# Mutating a nanobody against a phage gp6-like connector protein

The target was the phage gp6-like head-tail connector protein from an uncultured archaeon.

Target sequence: MATIFNTPQDVERAIAVIEWSRQYMEMNQAHISKIEYVQASLLLLRRAAGTTADLPEDRAQLVASTLKNCIKFHDLNSAEPIDPAWVSSLPALQGVRADWF

Starting nanobody, numbered sequentially rather than by an antibody scheme: QVQLQESGGGLVQAGGSLRLSCAASGTEVSKNLVGWYRQAPGKERELVASINRNGSTSYADSVKGRFTISRDNAKNTVYLQMNSLKPEDTAVYYCAVLAFRPNSSYGATTYWGQGTQVTVSS

All structures and binding changes described here are computational predictions, not experimental observations.

## Round 1: T109S

T109S, in the nanobody's CDR3 loop, gave a better predicted binder and became the parent for the next mutations. Threonine had only grazed target Q23, whereas serine hydrogen-bonded to it through its backbone. The binder's F100 also gained backbone hydrogen bonds to target H74 and S78, and its R101 formed a salt bridge with target E80. Removing a methyl group may have let the loop settle differently.

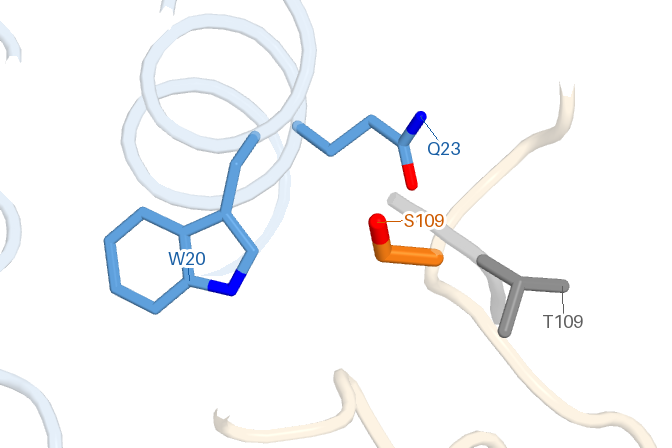
T109S with target W20 and Q23, showing the old side chain in gray, the new one in orange and target residues in blue. These views use one predicted model apiece and draw its polar contacts as dashes; only those that persist from model to model count as bonds in the text.

## Round 2: S50E

S50E, in CDR2, made a far poorer predicted binder. The serine had rested against target M27 and hydrogen-bonded to its backbone. With glutamate, no reliable binding arrangement emerged, perhaps because a longer, charged side chain could not fit so close to the target helix.

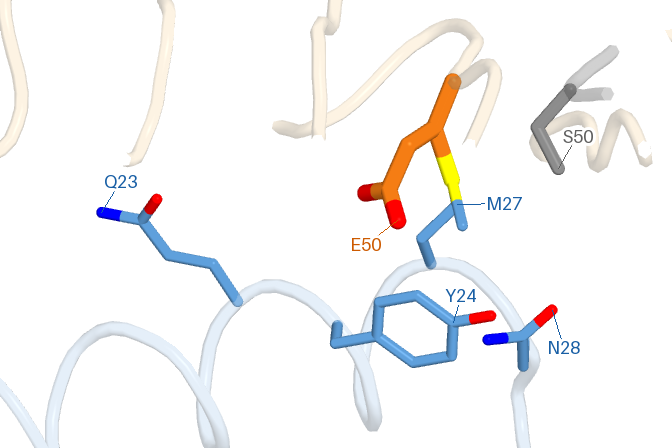
S50E beside target Q23, Y24, M27 and N28.

## Round 3: G35W, S58W and S109G

Combining G35W, S58W and S109G, one in each CDR, produced a much poorer predicted binder. Binder G35 had brushed target M27, S58 had brushed target N28 and Q29, and S109 had bonded to target Q23. The variant could not be placed with confidence. Two tryptophans may have crowded the interface, though no mutation was tested alone.

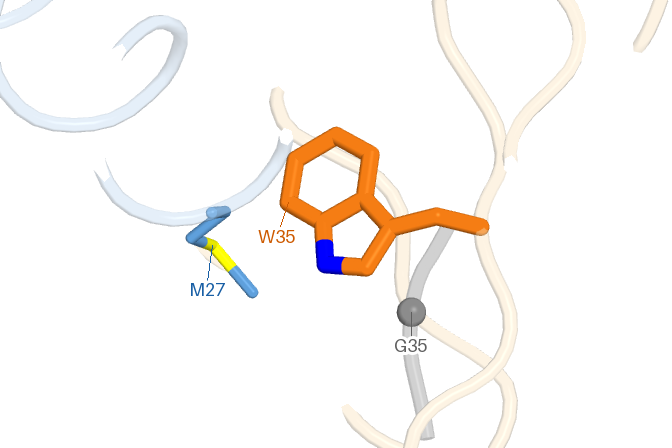
G35W next to target M27.

## Round 4: Y106D

With Y106D in CDR3, the nanobody was a poorer predicted binder. Neither the parent's tyrosine nor the aspartate held a steady target contact, suggesting an indirect effect. Binder F100 gained packing against target A16, V17 and W20 but lost its hydrogen bond to target H74. Bonds from binder R53 and A99 to target S78 and W20, respectively, also disappeared.

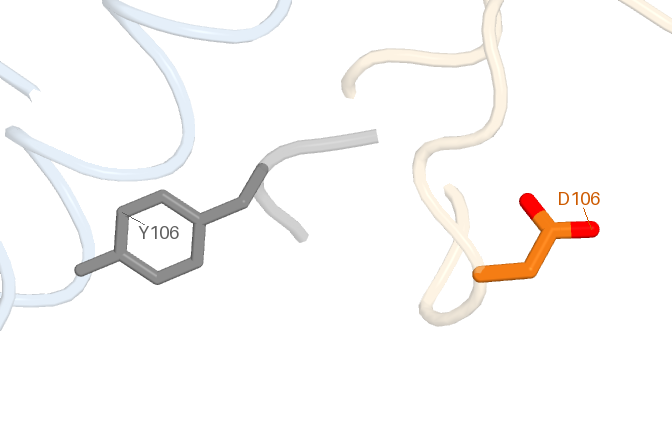
Y106D, with the old binder overlaid on the new pose and no target residue near enough to draw.

## Round 5: V34A

V34A, in CDR1, was neither a better nor a poorer predicted binder, and the parent kept its valine. Both side chains only skimmed target M27, which may explain the tolerance. Binder L98 lost its packing against target Q23 at no evident cost.

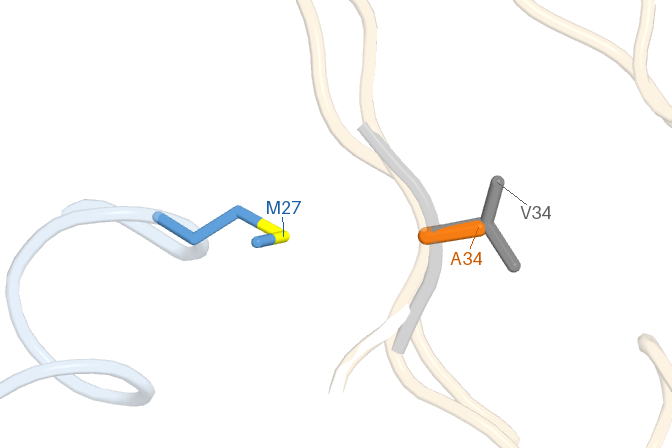
V34A alongside target M27.

## Round 6: R53H, P102V and S104D

R53H in CDR2, with P102V and S104D in CDR3, yielded a poorer predicted binder. Histidine kept the arginine's packing against target S78 and A79, while its hydrogen bond moved from the backbone of S78 to that of N77. Binder P102 had nestled among target A16, V17, W20, H74 and I82, but valine found no lasting contact, and position 104 lost its faint ones. The pose shifted too. Losing the proline's packing is a plausible cause, though not an isolated one.

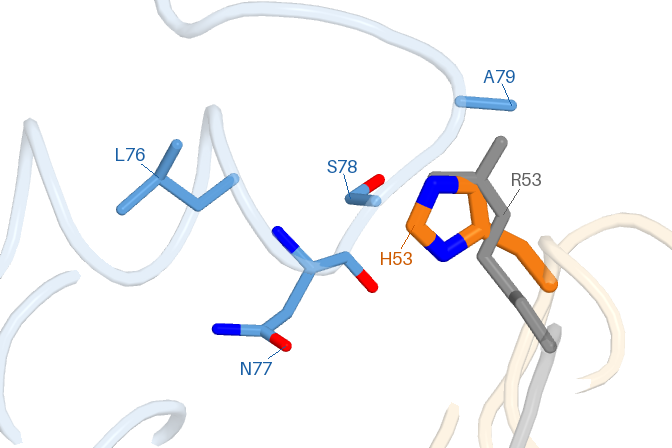
R53H near target L76, N77, S78 and A79.

## Round 7: K31R, F100P and T110I

K31R in CDR1, with F100P and T110I in CDR3, yielded a better predicted binder, and all three were carried forward. Arginine kept the lysine's packing against target A79 and added a salt bridge to E80. Proline gave up the phenylalanine's contacts, while isoleucine replaced the threonine's hydrogen bonds to target Q23 with packing.

The pose shifted. Binder R101 lost its salt bridge, but binder S58 bonded to the backbone of target N28, and binder Y106 now lay against target R13, V17, I82 and W86. The gain may reflect this rearrangement and cannot be assigned to one mutation.

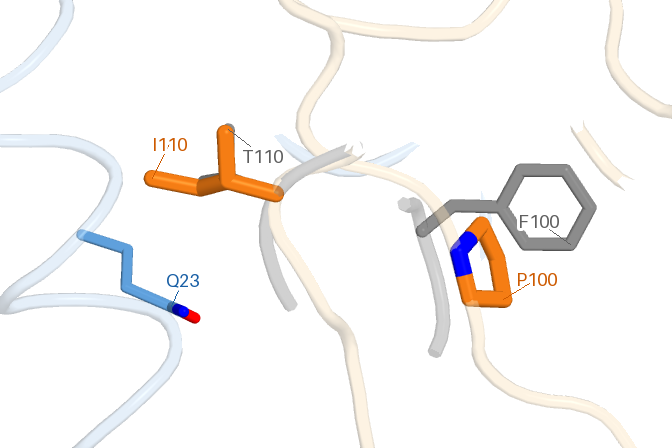
F100P and T110I with target Q23, the old binder overlaid on the new pose.

## Round 8: Y106H

Against the new parent, Y106H was a far poorer predicted binder. Tyrosine had spanned target R13, V17, I82 and W86 and hydrogen-bonded to the backbone of D83. Histidine retained only the R13 contact, its smaller, more polar ring apparently unable to fill the site.

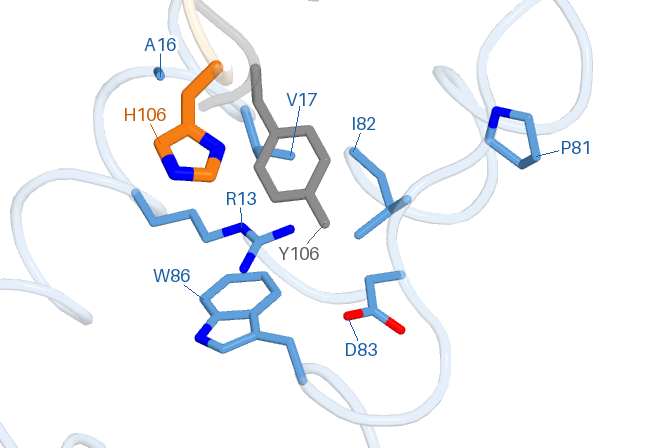
Y106H among target R13, A16, V17, P81, I82, D83 and W86.

## Round 9: L98D

L98D, in CDR3, resulted in a much poorer predicted binder. Leucine had packed against W20, Q23 and Y24 on a target helix, and the variant had no convincing pose. Burying aspartate's charge against two aromatic rings would probably cost hydration with little in return.

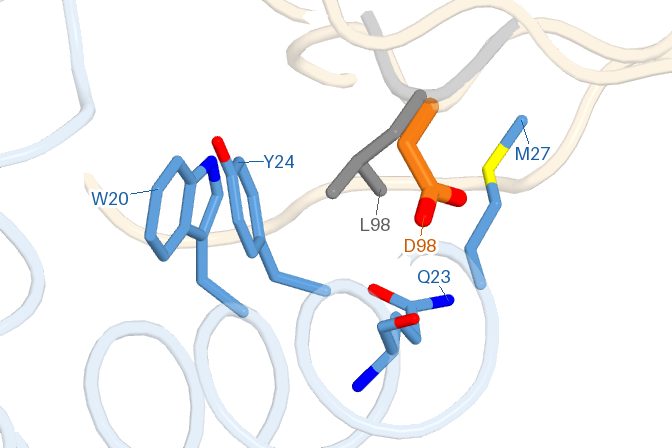
L98D overlaid on the parent's pose, with target W20, Q23, Y24 and M27.

## Round 10: Y106E

The Y106E variant was a far poorer predicted binder. Glutamate kept contact with target R13 and formed a salt bridge to it, but abandoned target V17, I82, W86 and the D83 backbone. One charge pair seemingly could not replace the ring's packing and hydrogen bond.

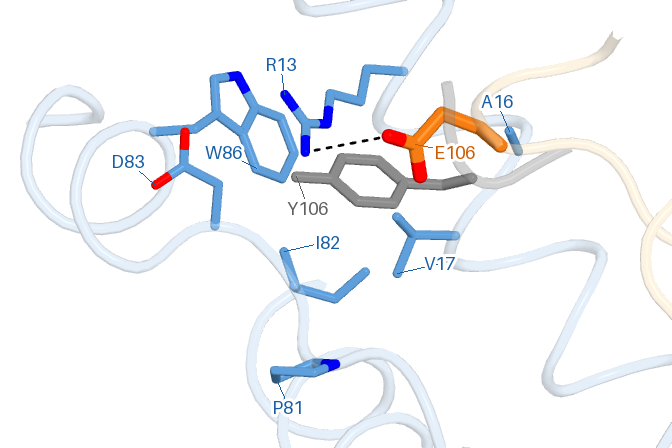
Y106E with target R13, A16, V17, P81, I82, D83 and W86.

## Round 11: L33V, N52Y and N54D

Together, L33V in CDR1 and N52Y and N54D in CDR2 made a much poorer predicted binder. Valine still reached target Y24 and M27 but, unlike leucine, missed N28. Binder position 52 traded a hydrogen bond to target Y24 for packing, and position 54 lost a glancing contact with target L76. The shorter valine or bulkier tyrosine may have spoiled the fit, but the three effects could not be separated.

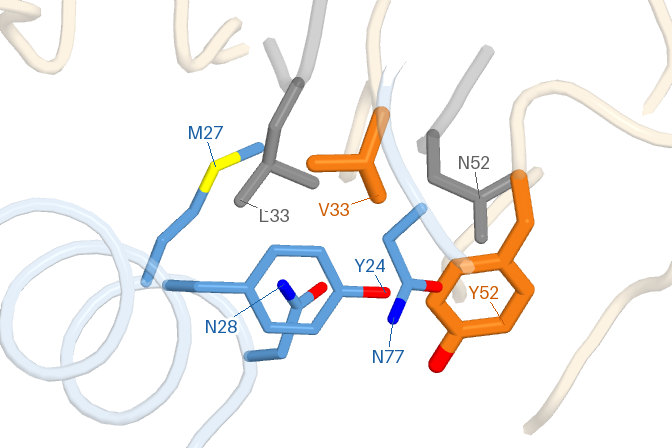
L33V and N52Y beside target Y24, M27, N28 and N77.

## Round 12: N52T

N52T produced a better predicted binder and became the parent. Asparagine had hydrogen-bonded to target Y24, whereas threonine only brushed Y24 and N28, so the contacts do not explain the gain. A compact, branched side chain might suit the shape of CDR2.

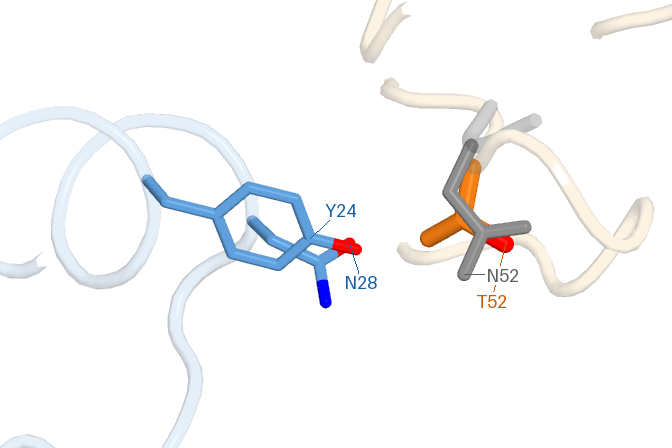
N52T near target Y24 and N28.

## Round 13: Y106I

Y106I left the nanobody a far poorer predicted binder. Of tyrosine's target contacts, isoleucine preserved only R13. Hydrophobicity alone appeared insufficient: like histidine and glutamate, isoleucine lacks tyrosine's combination of a long aromatic body and a hydroxyl tip.

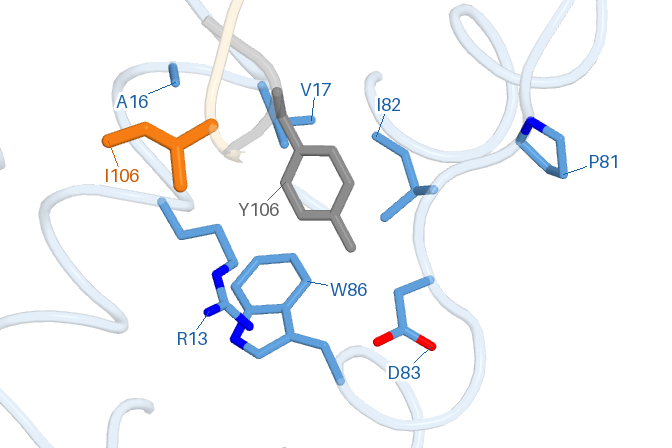
Y106I among target R13, A16, V17, P81, I82, D83 and W86.

## Round 14: T52I, L98T and S105R

T52I, L98T and S105R added up to a much poorer predicted binder. No dependable pose was found. In the parent, T52 and S105 had touched the target only lightly, while L98 had packed against target W20, Q23 and Y24. Round 9 makes the lost leucine a likely contributor, although the other two mutations also added bulk.

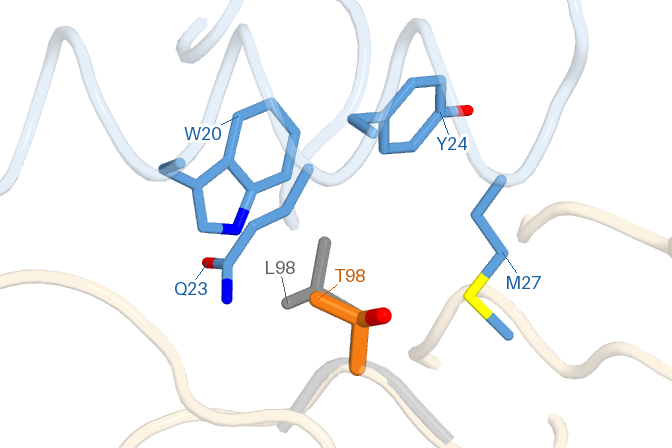
L98T overlaid on the parent's pose, with target W20, Q23, Y24 and M27.

## Round 15: L98G

On its own, L98G gave a far poorer predicted binder. Glycine removed the side chain that had covered target W20, Q23 and Y24, and the binding arrangement became uncertain. Because no charge was introduced, lost hydrophobic packing is the simplest explanation that fits aspartate, threonine and glycine alike.

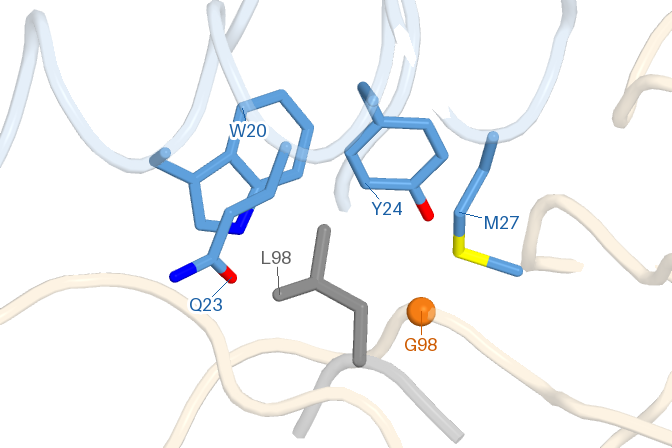
L98G facing target W20, Q23, Y24 and M27.

## Round 16: L33P, N54G and S58N

The variant carrying L33P, N54G and S58N was a much poorer predicted binder. Proline packed against target W20 and Y24, giving up leucine's contacts with M27 and N28. Binder position 58 lost its hydrogen bond to the target N28 backbone, and binder S50 lost its bond to target M27. Binder position 54 had no stable contact either way. Collectively, the mutations seem to have disturbed the fit around the helix end.

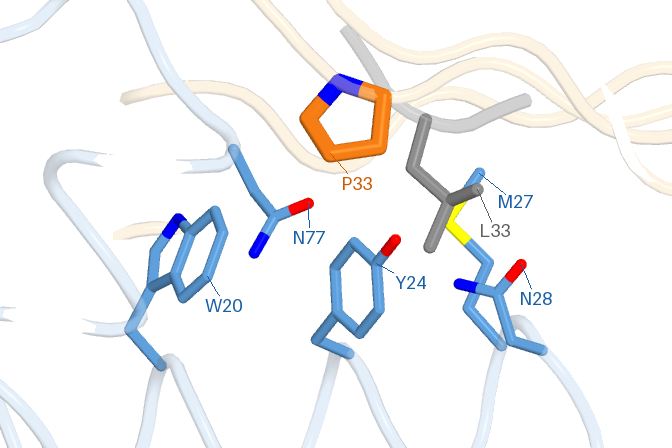
L33P with target W20, Y24, M27, N28 and N77.

## Round 17: R53S, S58N and S105P

R53S, S58N and S105P gave a poorer predicted binder. Serine kept the arginine's hydrogen bond to the target N77 backbone but lost its packing against S78 and A79. Binder positions 50 and 58 again lost their bonds to the target backbone, while position 105 stayed peripheral. Any of these losses could have contributed.

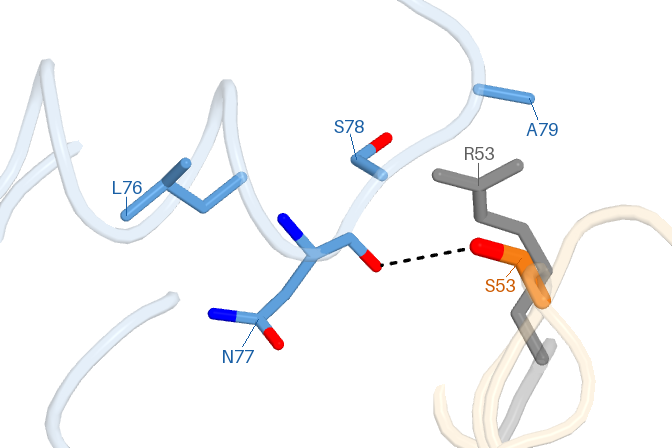
R53S beside target L76, N77, S78 and A79.

## Round 18: S105G

S105G, in CDR3, was about as good a predicted binder as the parent and was not kept. Serine had only grazed target R13 and A16, so glycine's lack of contact probably sacrificed little. Binder P100 also lost a contact it had by then made with target E80.

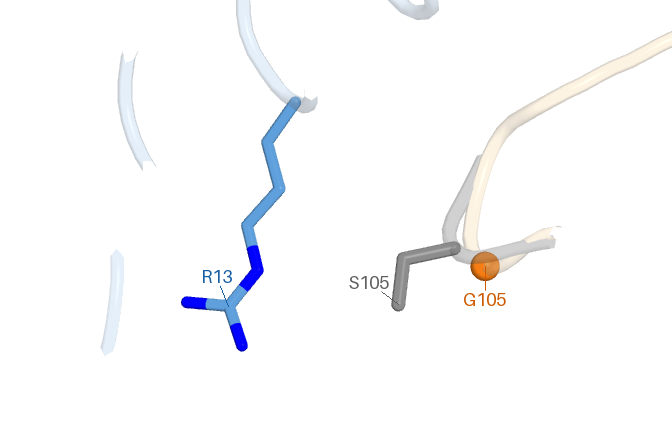
S105G next to target R13.

## The resulting design

The best design came from round 12 and carried K31R, N52T, F100P, T109S and T110I. It was a far better predicted binder than the starting nanobody, with a confidently modelled interface.

Final sequence: QVQLQESGGGLVQAGGSLRLSCAASGTEVSRNLVGWYRQAPGKERELVASITRNGSTSYADSVKGRFTISRDNAKNTVYLQMNSLKPEDTAVYYCAVLAPRPNSSYGASIYWGQGTQVTVSS

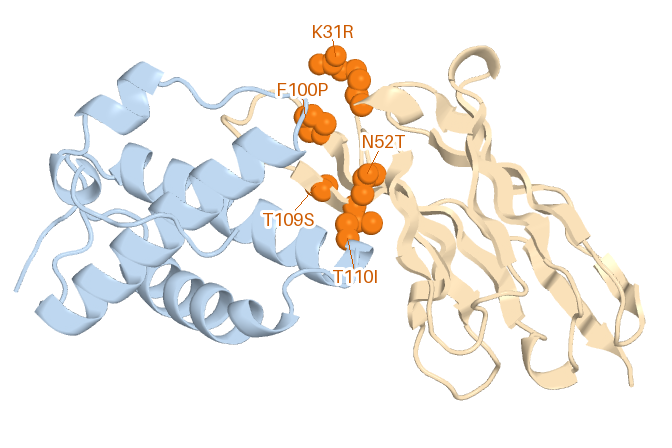
The final complex, with the target in pale blue, the binder in pale orange and side chains that differ from the start as orange spheres.

## What this target wants from a binder

The predictions favored two CDR3 anchors. One was leucine at 98, against target W20, Q23 and Y24. The other, in the final pose, was tyrosine at 106, spanning target R13, V17, I82 and W86 and bonding to the D83 backbone. Every replacement tried at either position gave a poorer predicted binder.

Around target M27 and N28, the preferred design combined hydrophobic packing from binder L33, Y37 and L47 with small hydrogen-bonding serines at 50 and 58, and threonine at 52. Along target N77 to E80, it used arginines at binder positions 31 and 53, although these were only changed alongside other mutations. Binder S109, and P100 and I110 together with R31, may have helped by repositioning CDR3.

The predictions argued against shrinking or charging the anchors, placing glutamate at binder position 50 and, less directly, adding bulk near the helix end. Trimming the lightly engaged binder residues 34 and 105 made little difference.